The binder covers a helical surface of a DUF222 domain-containing protein from Mycobacterium sp. URHB0044, where nonpolar side chains lie among polar and charged ones. The binder is a nanobody, numbered sequentially along its chain. Every structure and effect on binding here is a computed estimate, not a measurement.

Target sequence: MFDGSECELIEVMGEATRDESTATAQRLLAVGRLYARRAVELAQWNTWRTDVTAEVAAEVSAAQNVSHARAVGQINYGRTLCERLPMVATVFLRGTIDFRMVSTIIA

Starting nanobody: QVQLVESGGGLVQVGGSLRLSCVVSGSNFIFSSVGWYRQAPGKRREMVADINPFDVTEYAGSVKGRFTISRDNAKKTSYLQMNNVKPEDTGVYYCRLDLRYDYWGQGTQVTVSS

This is the structural model for those sequences.
Amino acid sequence: MFDGSECELIEVMGEATRDESTATAQRLLAVGRLYARRAVELAQWNTWRTDVTAEVAAEVSAAQNVSHARAVGQINYGRTLCERLPMVATVFLRGTIDFRMVSTIIA
Amino acid sequence: QVQLVESGGGLVQVGGSLRLSCVVSGSNFIFSSVGWYRQAPGKRREMVADINPFDVTEYAGSVKGRFTISRDNAKKTSYLQMNNVKPEDTGVYYCRLDLRYDYWGQGTQVTVSS
């Protein structure tokens, strides 16, 4: 029997929303940090023919079972958050803003 | 399950140094902000230092230049290096992990003697 109050349902919705935002932030930031690591590694070996974005997108696609285009999109968001907007990334990690807000800020 | 364990507290002479550690288990430490807070008897818990996932640090004015916060993501540990300690630094020091939820350790006592 569900015996929760309307207040309990609202509380559950709020917690779930925050958790979703936090998880999205972690996923995008992990992609951004992977890009940074691969960029350094490839520069060390002077592999001028290797596209860093293409290599990371393949890894993201495999790890997340997403298309190449979606993987590239995540790289763009992850890099922007890591490289240019670390304060936004910190707020996103806390789950106090959602992905739609983040995408608007970056756009 | 997230657990935070502080250590390194104890008795230290005025002007001395002490290093506190906070070891974290069961969390995504890499993307968490880590903070150190302190509470003297009868006072509110106050922020001392904070380090975010991008190694950006913030300090309370009363400790700036004397304390240094750091993190070691491989060991899931944050450190608070306390130099040139003063009597007003006496209190219980807590570490805080700020991600989806606030997680707090149980605290470690620091007592500055003259």
């Amino acid at each position: 029997m569900f015996d929760g109050s309307e207040c309990e349902l609202i509380e559950v919705m709020g917690e779930a929303t925050r958790d979703e935002s936090t998880a999205t932030a972690q996923r995008l930031l992990a992609v951004g940090r992977l890009y940074a690591r691969r960029a350094v590694e490839l520069a060390q070996w002077n592999t001028w023919r290797t596209d860093v974005t293409a290599e990371v997108a393949a890894e993201v696609s495999a790890a997340q079972n997403v298309s190449h285009a979606r993987a590239v999109g995540q790289i763009n968001y992850g890099r922007t958050l890591c490289e240019r907007l670390p304060m936004v990334a910190t707020v996103f990690l806390r789950g106090t803003i959602d992905f739609r807000m983040v995408s608007t800020i970056i756009a | 399950q997230v657990q935070l364990v502080e250590s390194g507290g104890g008795l230290v002479q005025v002007g001395g140094s002490l290093r506190l550690s906070c070891v974290v288990s069961g969390s995504n430490f890499i993307f968490s902000s880590v903070g150190w807070y302190r509470q003297a008897p009868g006072k509110r818990r106050e922020m001392v230092a904070d380090i975010n996932p991008f190694d950006v640090t913030e300090y309370a004015g009363s400790v700036k230049g004397r304390f240094t916060i750091s993190r070691d993501n491989a060991k899931k540990t944050s450190y608070l290096q306390m130099n040139n300690v003063k009597p007003e630094d006496t209190g219980v020091y807590y570490c805080r992990l700020d991600l989806r939820y606030d997680y707090w350790g149980q605290g470690t006592q620091v007592t500055v003697s003259s």

Each variant is made from the running best, initially the starting nanobody, and compared with it. Mutations are always in the binder.

Which binds more tightly, the running best or a variant with Asn28 to Gln and Phe31 to Ile, both in CDR1?

Prediction: The running best. Its Asn28 hydrogen-bonds to target Gln26, and its Phe31 rests against target Gln26, Leu29, Ala30, Arg33 and Leu93. The variant cannot be placed reliably, and either mutation could be responsible.

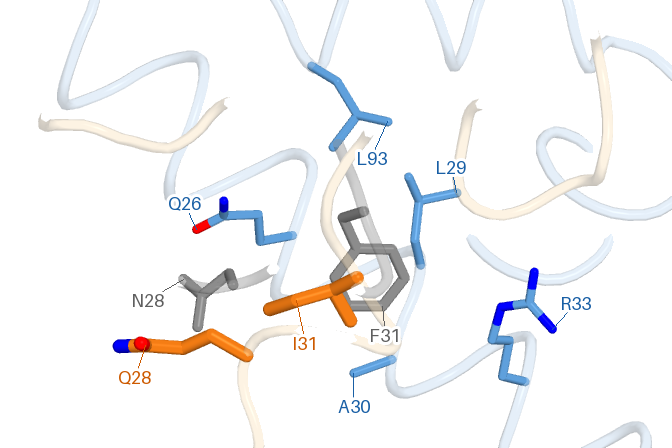
Phe31 to Ile and Asn28 to Gln near target Gln26, Leu29 and Leu93, with old side chains gray, new ones orange and target residues blue. Each close-up shows one of several predicted models, with close polar atoms joined by dashes; the text follows the consensus of the predictions, so the two can differ.

Would Ile30 to Tyr in CDR1, with Arg100 to Tyr in CDR3, tighten or loosen the grip?

Prediction: Loosen it. Ile30 only grazes target Arg33, while Arg100 lies against target Asp19 and Thr22 and makes a backbone hydrogen bond to Arg18. Losing a positive charge beside an aspartate may hurt, but the mutations come together and the variant's position is uncertain.

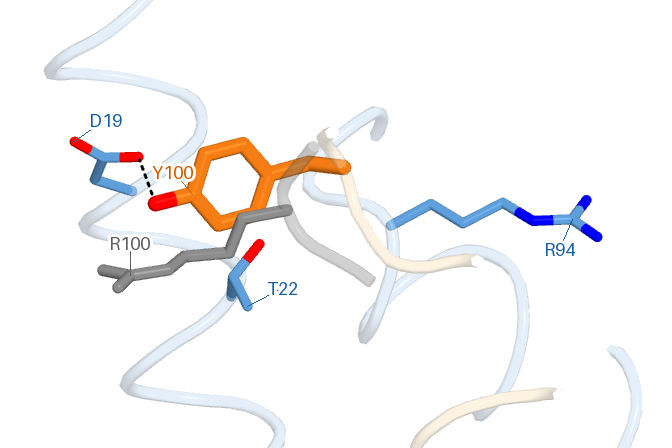
Arg100 to Tyr near target Asp19, Thr22 and Arg94.

With Phe54 to Arg in CDR2, would the binder hold on more firmly?

Prediction: No, less firmly. Phe54 sits on target Pro86 and Ala89, a nonpolar patch that presumably suits a ring better than a charge. With arginine, no dependable binding arrangement emerges.

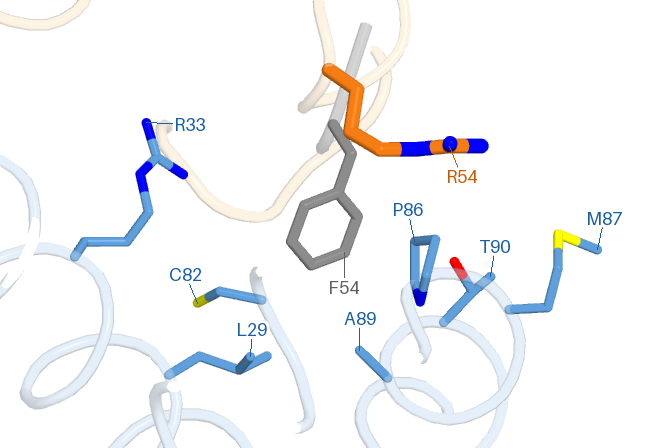
Phe54 to Arg near target Pro86, Ala89 and Thr90.

Compare Ile30 to Thr with the running best: which binds more tightly?

Prediction: Neither; they look equivalent, and the running best stays. Both side chains just brush target Arg33, suggesting a peripheral position. The salt bridge from binder Asp98 to target Arg94 also disappears, at no apparent cost.

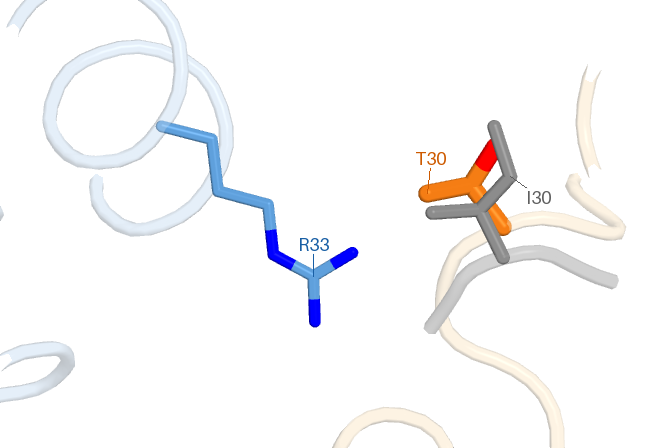
Ile30 to Thr beside target Arg33.

Would Phe31 to Leu, with Asp98 to Thr in CDR3, strengthen or weaken binding?

Prediction: Weaken it. The pair removes both the ring lying across target Leu29, Ala30 and Leu93 and the charge paired with target Arg94. The modelled complex is too uncertain to show which loss matters.

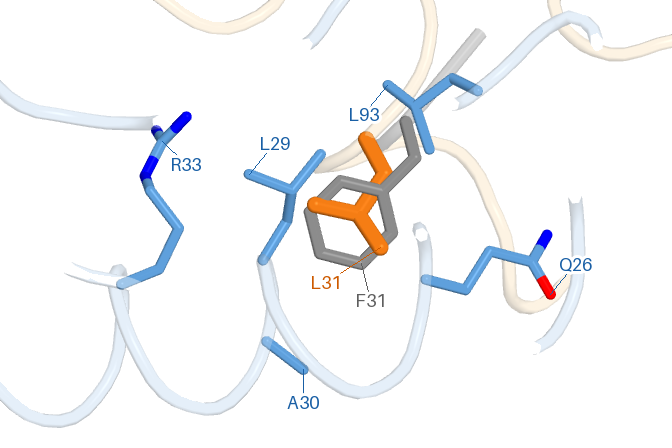
Phe31 to Leu near target Leu29, Ala30 and Leu93.

Had the binder carried Arg100 to Leu and Tyr101 to Phe in CDR3, would it hold more firmly?

Prediction: No, less firmly. Arg100 lies against target Asp19 and Tyr101 skims it. Both replacements strip polar groups from beside this acid, a possible explanation, though the variant has no trustworthy placement.

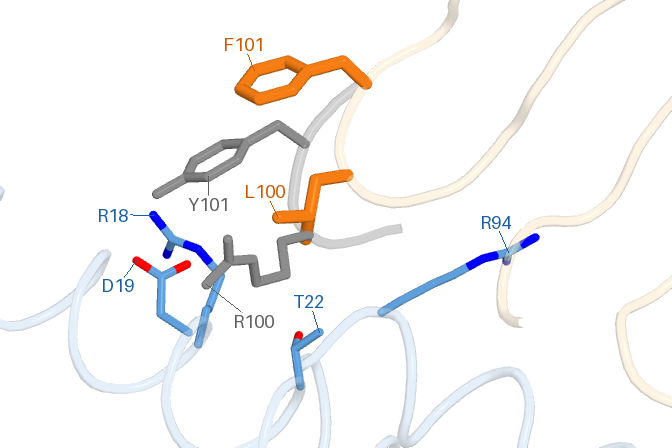
Arg100 to Leu and Tyr101 to Phe near target Arg18, Asp19 and Thr22.

Which binds more tightly, the Asp98 to Ser variant or the running best?

Prediction: The variant, by a wide margin, and it becomes the running best. Asp98 forms a salt bridge with target Arg94, whereas serine makes no lasting target contact. Elsewhere, binder Phe54 gains contact with target Leu93, and binder Arg100 stops packing against target Asp19. These changes do not readily explain so large a gain, but they show that a modelled salt bridge can be expendable.

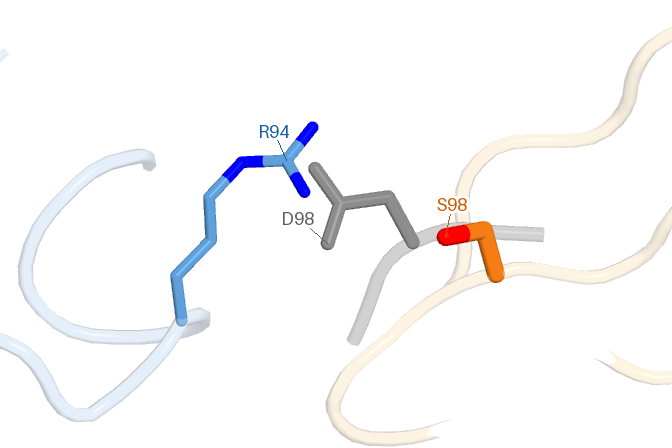
Asp98 to Ser near target Arg94.

Would Pro53 to Trp in CDR2 tighten or loosen the grip?

Prediction: Tighten it, and the mutation is carried forward. Proline touches target Leu93 and makes a backbone hydrogen bond to Arg33. Tryptophan keeps both, spreads over target Leu29, Arg33, Pro86 and Ala89, and hydrogen-bonds to Thr90. Its broad ring and polar NH seem well matched to a largely nonpolar patch with a hydroxyl nearby.

Neighboring Phe54 gives up target Leu29, Ala89 and Leu93. In CDR3, Arg100 now touches target Arg94, and Tyr101 hydrogen-bonds to target Glu15.

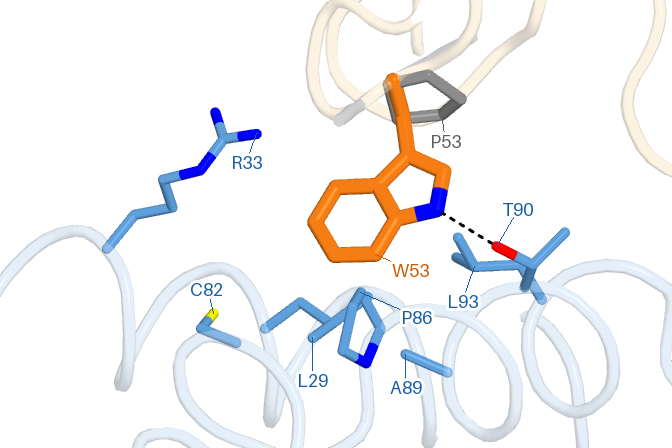
Pro53 to Trp among target Leu29, Arg33, Pro86, Ala89, Thr90 and Leu93.

With Phe31 to Ile and Phe54 to Leu, would the binder hold on more firmly?

Prediction: No, far less firmly. Phe31 covers the patch around target Leu29 and Leu93, and Phe54 covers Pro86. Smaller aliphatic side chains may fill these sites poorly, but the variant's position is unresolved and neither mutation can be singled out.

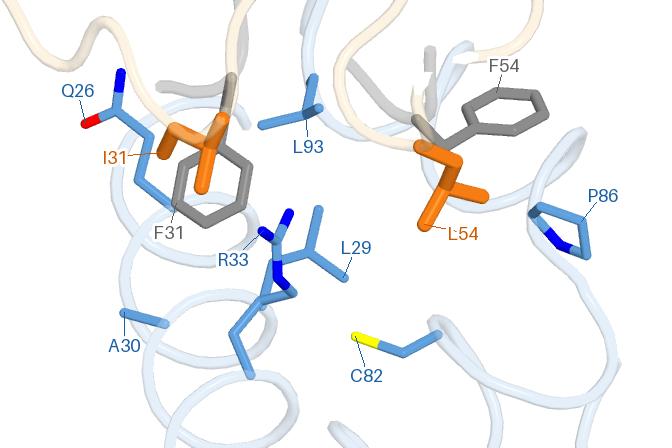
Phe31 to Ile and Phe54 to Leu near target Leu29, Pro86 and Leu93.

Compare the running best with a variant carrying Asn28 to Gln and, in CDR3, Leu99 to Ser: which binds more tightly?

Prediction: The variant, which becomes the running best. Gln28 rests on target Gln26, as Asn28 does by this stage. Leu99 packs against target Thr22 and Leu93, whereas serine only grazes Leu93 and Arg94. Binder Tyr101 gains a hydrogen bond to target Asp19. A smaller residue may let CDR3 settle differently, but the credit belongs to the pair.

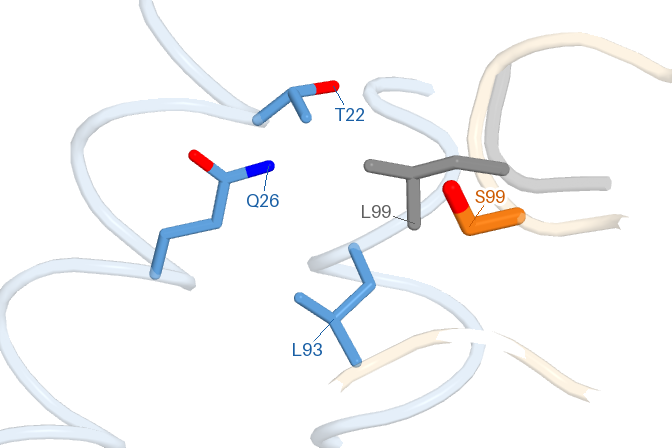
Leu99 to Ser near target Thr22, Gln26 and Leu93.

Would Phe31 to Trp strengthen or weaken binding?

Prediction: Weaken it. Tryptophan touches the same target residues as phenylalanine, but binder Gln28 loses target Gln26, and binder Arg100 loses a salt bridge it now has with target Glu15. The larger ring perhaps nudges the binder out of alignment.

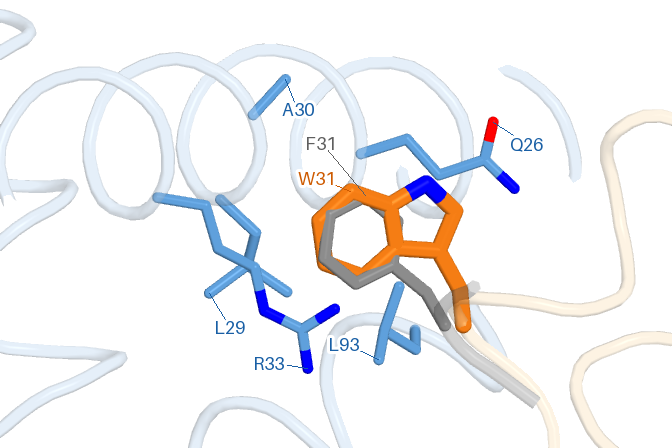
Phe31 to Trp against target Gln26, Leu29, Ala30, Arg33 and Leu93.

Had the mutation been Phe31 to Arg, would the binder hold more firmly?

Prediction: No, much less firmly. No convincing complex emerges. Arginine would bring a positive charge onto target Leu29, Ala30 and Leu93, close to the positive Arg33, probably a poor exchange for a nonpolar ring.

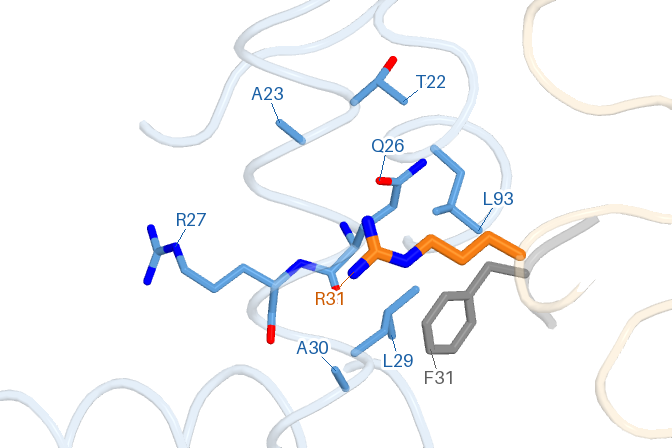
Phe31 to Arg, overlaid on the earlier design's pose, near target Gln26, Leu29, Ala30 and Leu93.

Which binds more tightly, the running best or a variant with Trp53 to Phe and Glu58 to Lys, both in CDR2?

Prediction: The running best, by far. Phe53 keeps the backbone hydrogen bond to target Arg33 and touches Ala89, Thr90 and Leu93. It loses the packing on Leu29, Arg33 and Pro86 and the hydrogen bond to Thr90. Neither residue at 58 steadily touches the target, so the smaller ring is the likelier cause, though it is not tested alone.

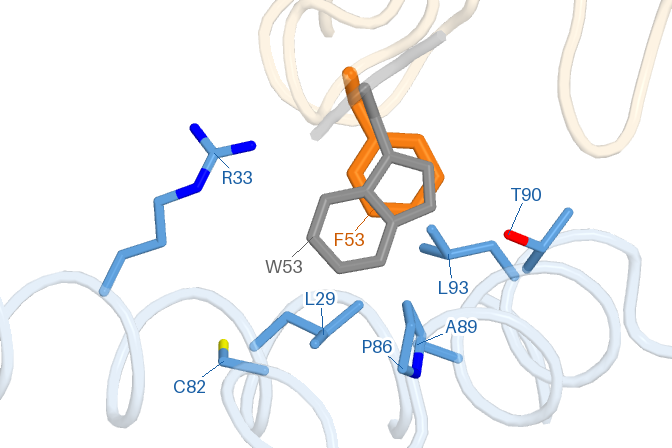
Trp53 to Phe near target Leu29, Arg33, Pro86 and Thr90.

Would Phe54 to Tyr with Arg100 to Tyr tighten or loosen the grip?

Prediction: Loosen it greatly. Either ring at 54 sits on target Pro86. Arg100 now forms salt bridges with target Glu15 and Asp19 and lies along Thr22 and Arg18, despite the latter's like charge. Tyr100 hydrogen-bonds to Asp19 and touches Thr22 and Arg94, but cannot make salt bridges. That loss is the more visible suspect of the two changes.

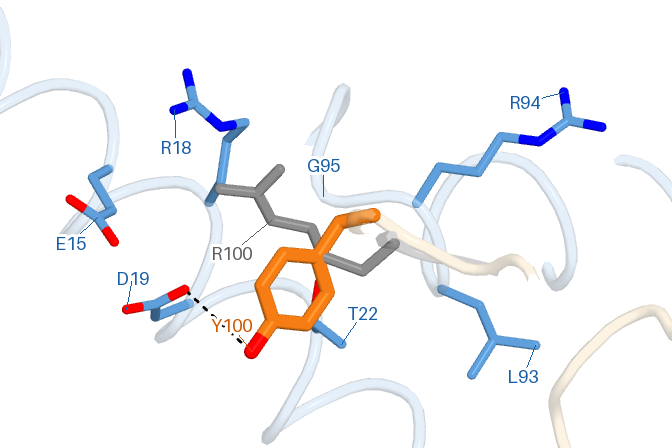
Arg100 to Tyr near target Glu15, Asp19, Thr22 and Arg94.

With Ser99 to Arg and Arg100 to Gln, would the binder hold on more firmly?

Prediction: No, less firmly. Arg99 reaches further than serine, packing against target Thr22 and Leu93 and hydrogen-bonding to Gln26, which binder Gln28 no longer touches. Gln100 lies against target Arg18, Thr22 and Arg94 without salt bridges. Moving the charge one position apparently fails to replace the pairing with Glu15 and Asp19.

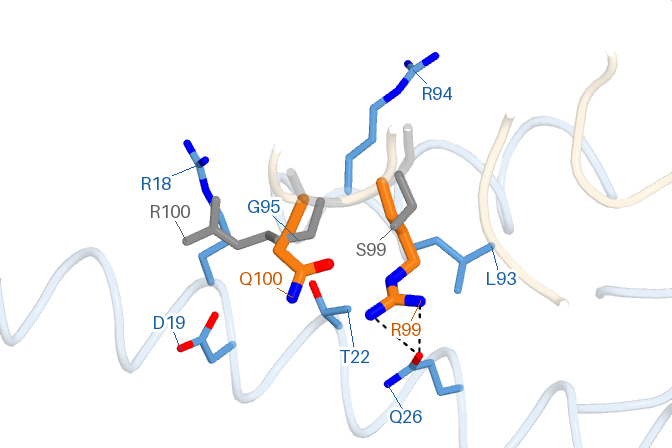
Ser99 to Arg and Arg100 to Gln near target Arg18, Asp19, Thr22 and Gln26.

Compare a variant carrying Ser99 to Glu and Tyr101 to Lys with the running best: which binds more tightly?

Prediction: The running best. Glu99 merely brushes target Arg94, and Lys101 merely brushes target Glu15, so neither opposite charge yields a salt bridge. Tyr101's hydrogen bond to target Asp19 is lost, as is Gln28's contact with target Gln26. The mutations' separate effects are unknown.

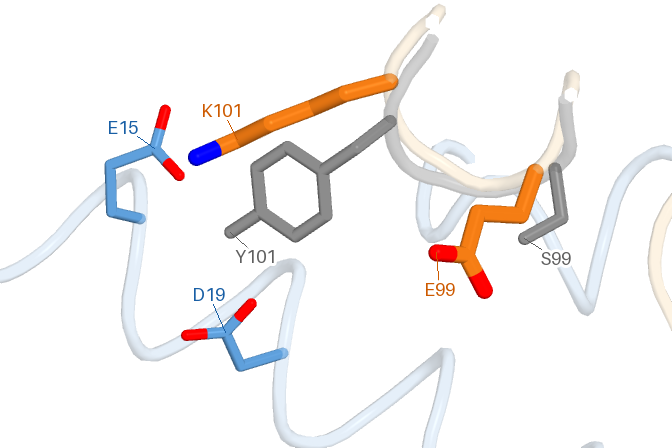
Ser99 to Glu and Tyr101 to Lys, with target Glu15 and Asp19.

Would Arg100 to Met strengthen or weaken binding?

Prediction: Weaken it sharply. Methionine lies along target Arg18, Asp19, Thr22 and Arg94, but the salt bridges to Glu15 and Asp19 vanish, along with binder Tyr101's hydrogen bond to Asp19. This single mutation suggests that a long side chain is not enough here without the charge.

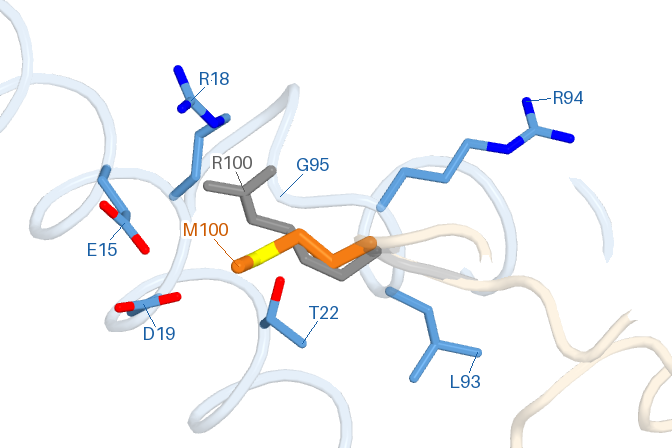
Arg100 to Met near target Glu15, Arg18, Asp19 and Thr22.

Had the binder carried Phe31 to Leu alone, would it hold more firmly?

Prediction: No, less firmly. Leucine keeps target Gln26, Leu29 and Leu93 but misses Ala30 and Arg33. Binder Gln28 also loses target Gln26, and binder Trp53 stops packing against target Arg33. Leucine seems too small to span the site.

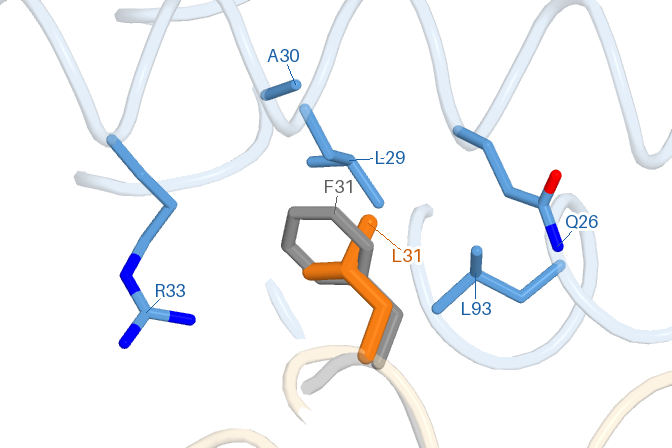
Phe31 to Leu near target Gln26, Leu29, Ala30, Arg33 and Leu93.

The best design overall carries Asn28 to Gln, Pro53 to Trp, Asp98 to Ser and Leu99 to Ser. It is predicted to bind far better than the starting nanobody, with a confidently modelled interface.

Final nanobody: QVQLVESGGGLVQVGGSLRLSCVVSGSQFIFSSVGWYRQAPGKRREMVADINWFDVTEYAGSVKGRFTISRDNAKKTSYLQMNNVKPEDTGVYYCRLSSRYDYWGQGTQVTVSS

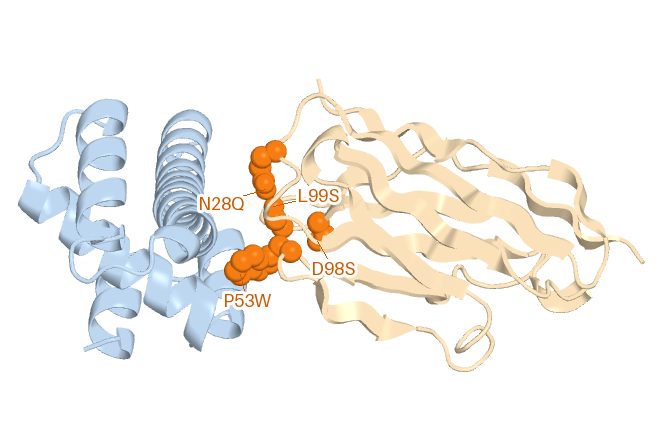
The final complex, with the target pale blue, the binder pale orange and side chains that differ from the start as orange spheres.

For this target, the predictions favor aromatic cover of the nonpolar surface and a positive charge at the acidic patch. Binder position 31 wants phenylalanine across target Leu29, Ala30 and Leu93; leucine, tryptophan and arginine each fare worse. Position 53 wants tryptophan, spanning target Leu29, Pro86, Ala89 and Leu93 and hydrogen-bonding to Thr90, with Phe54 beside it on Pro86. Position 100 wants arginine, paired with target Glu15 and Asp19, while Tyr101 adds a hydrogen bond to Asp19.

Around these, the predictions favor serine over aspartate at 98, and Ser99 together with Gln28. They argue against putting arginine at 31 or 54, removing the charge at 100, or keeping an acid at 98 just to pair with target Arg94.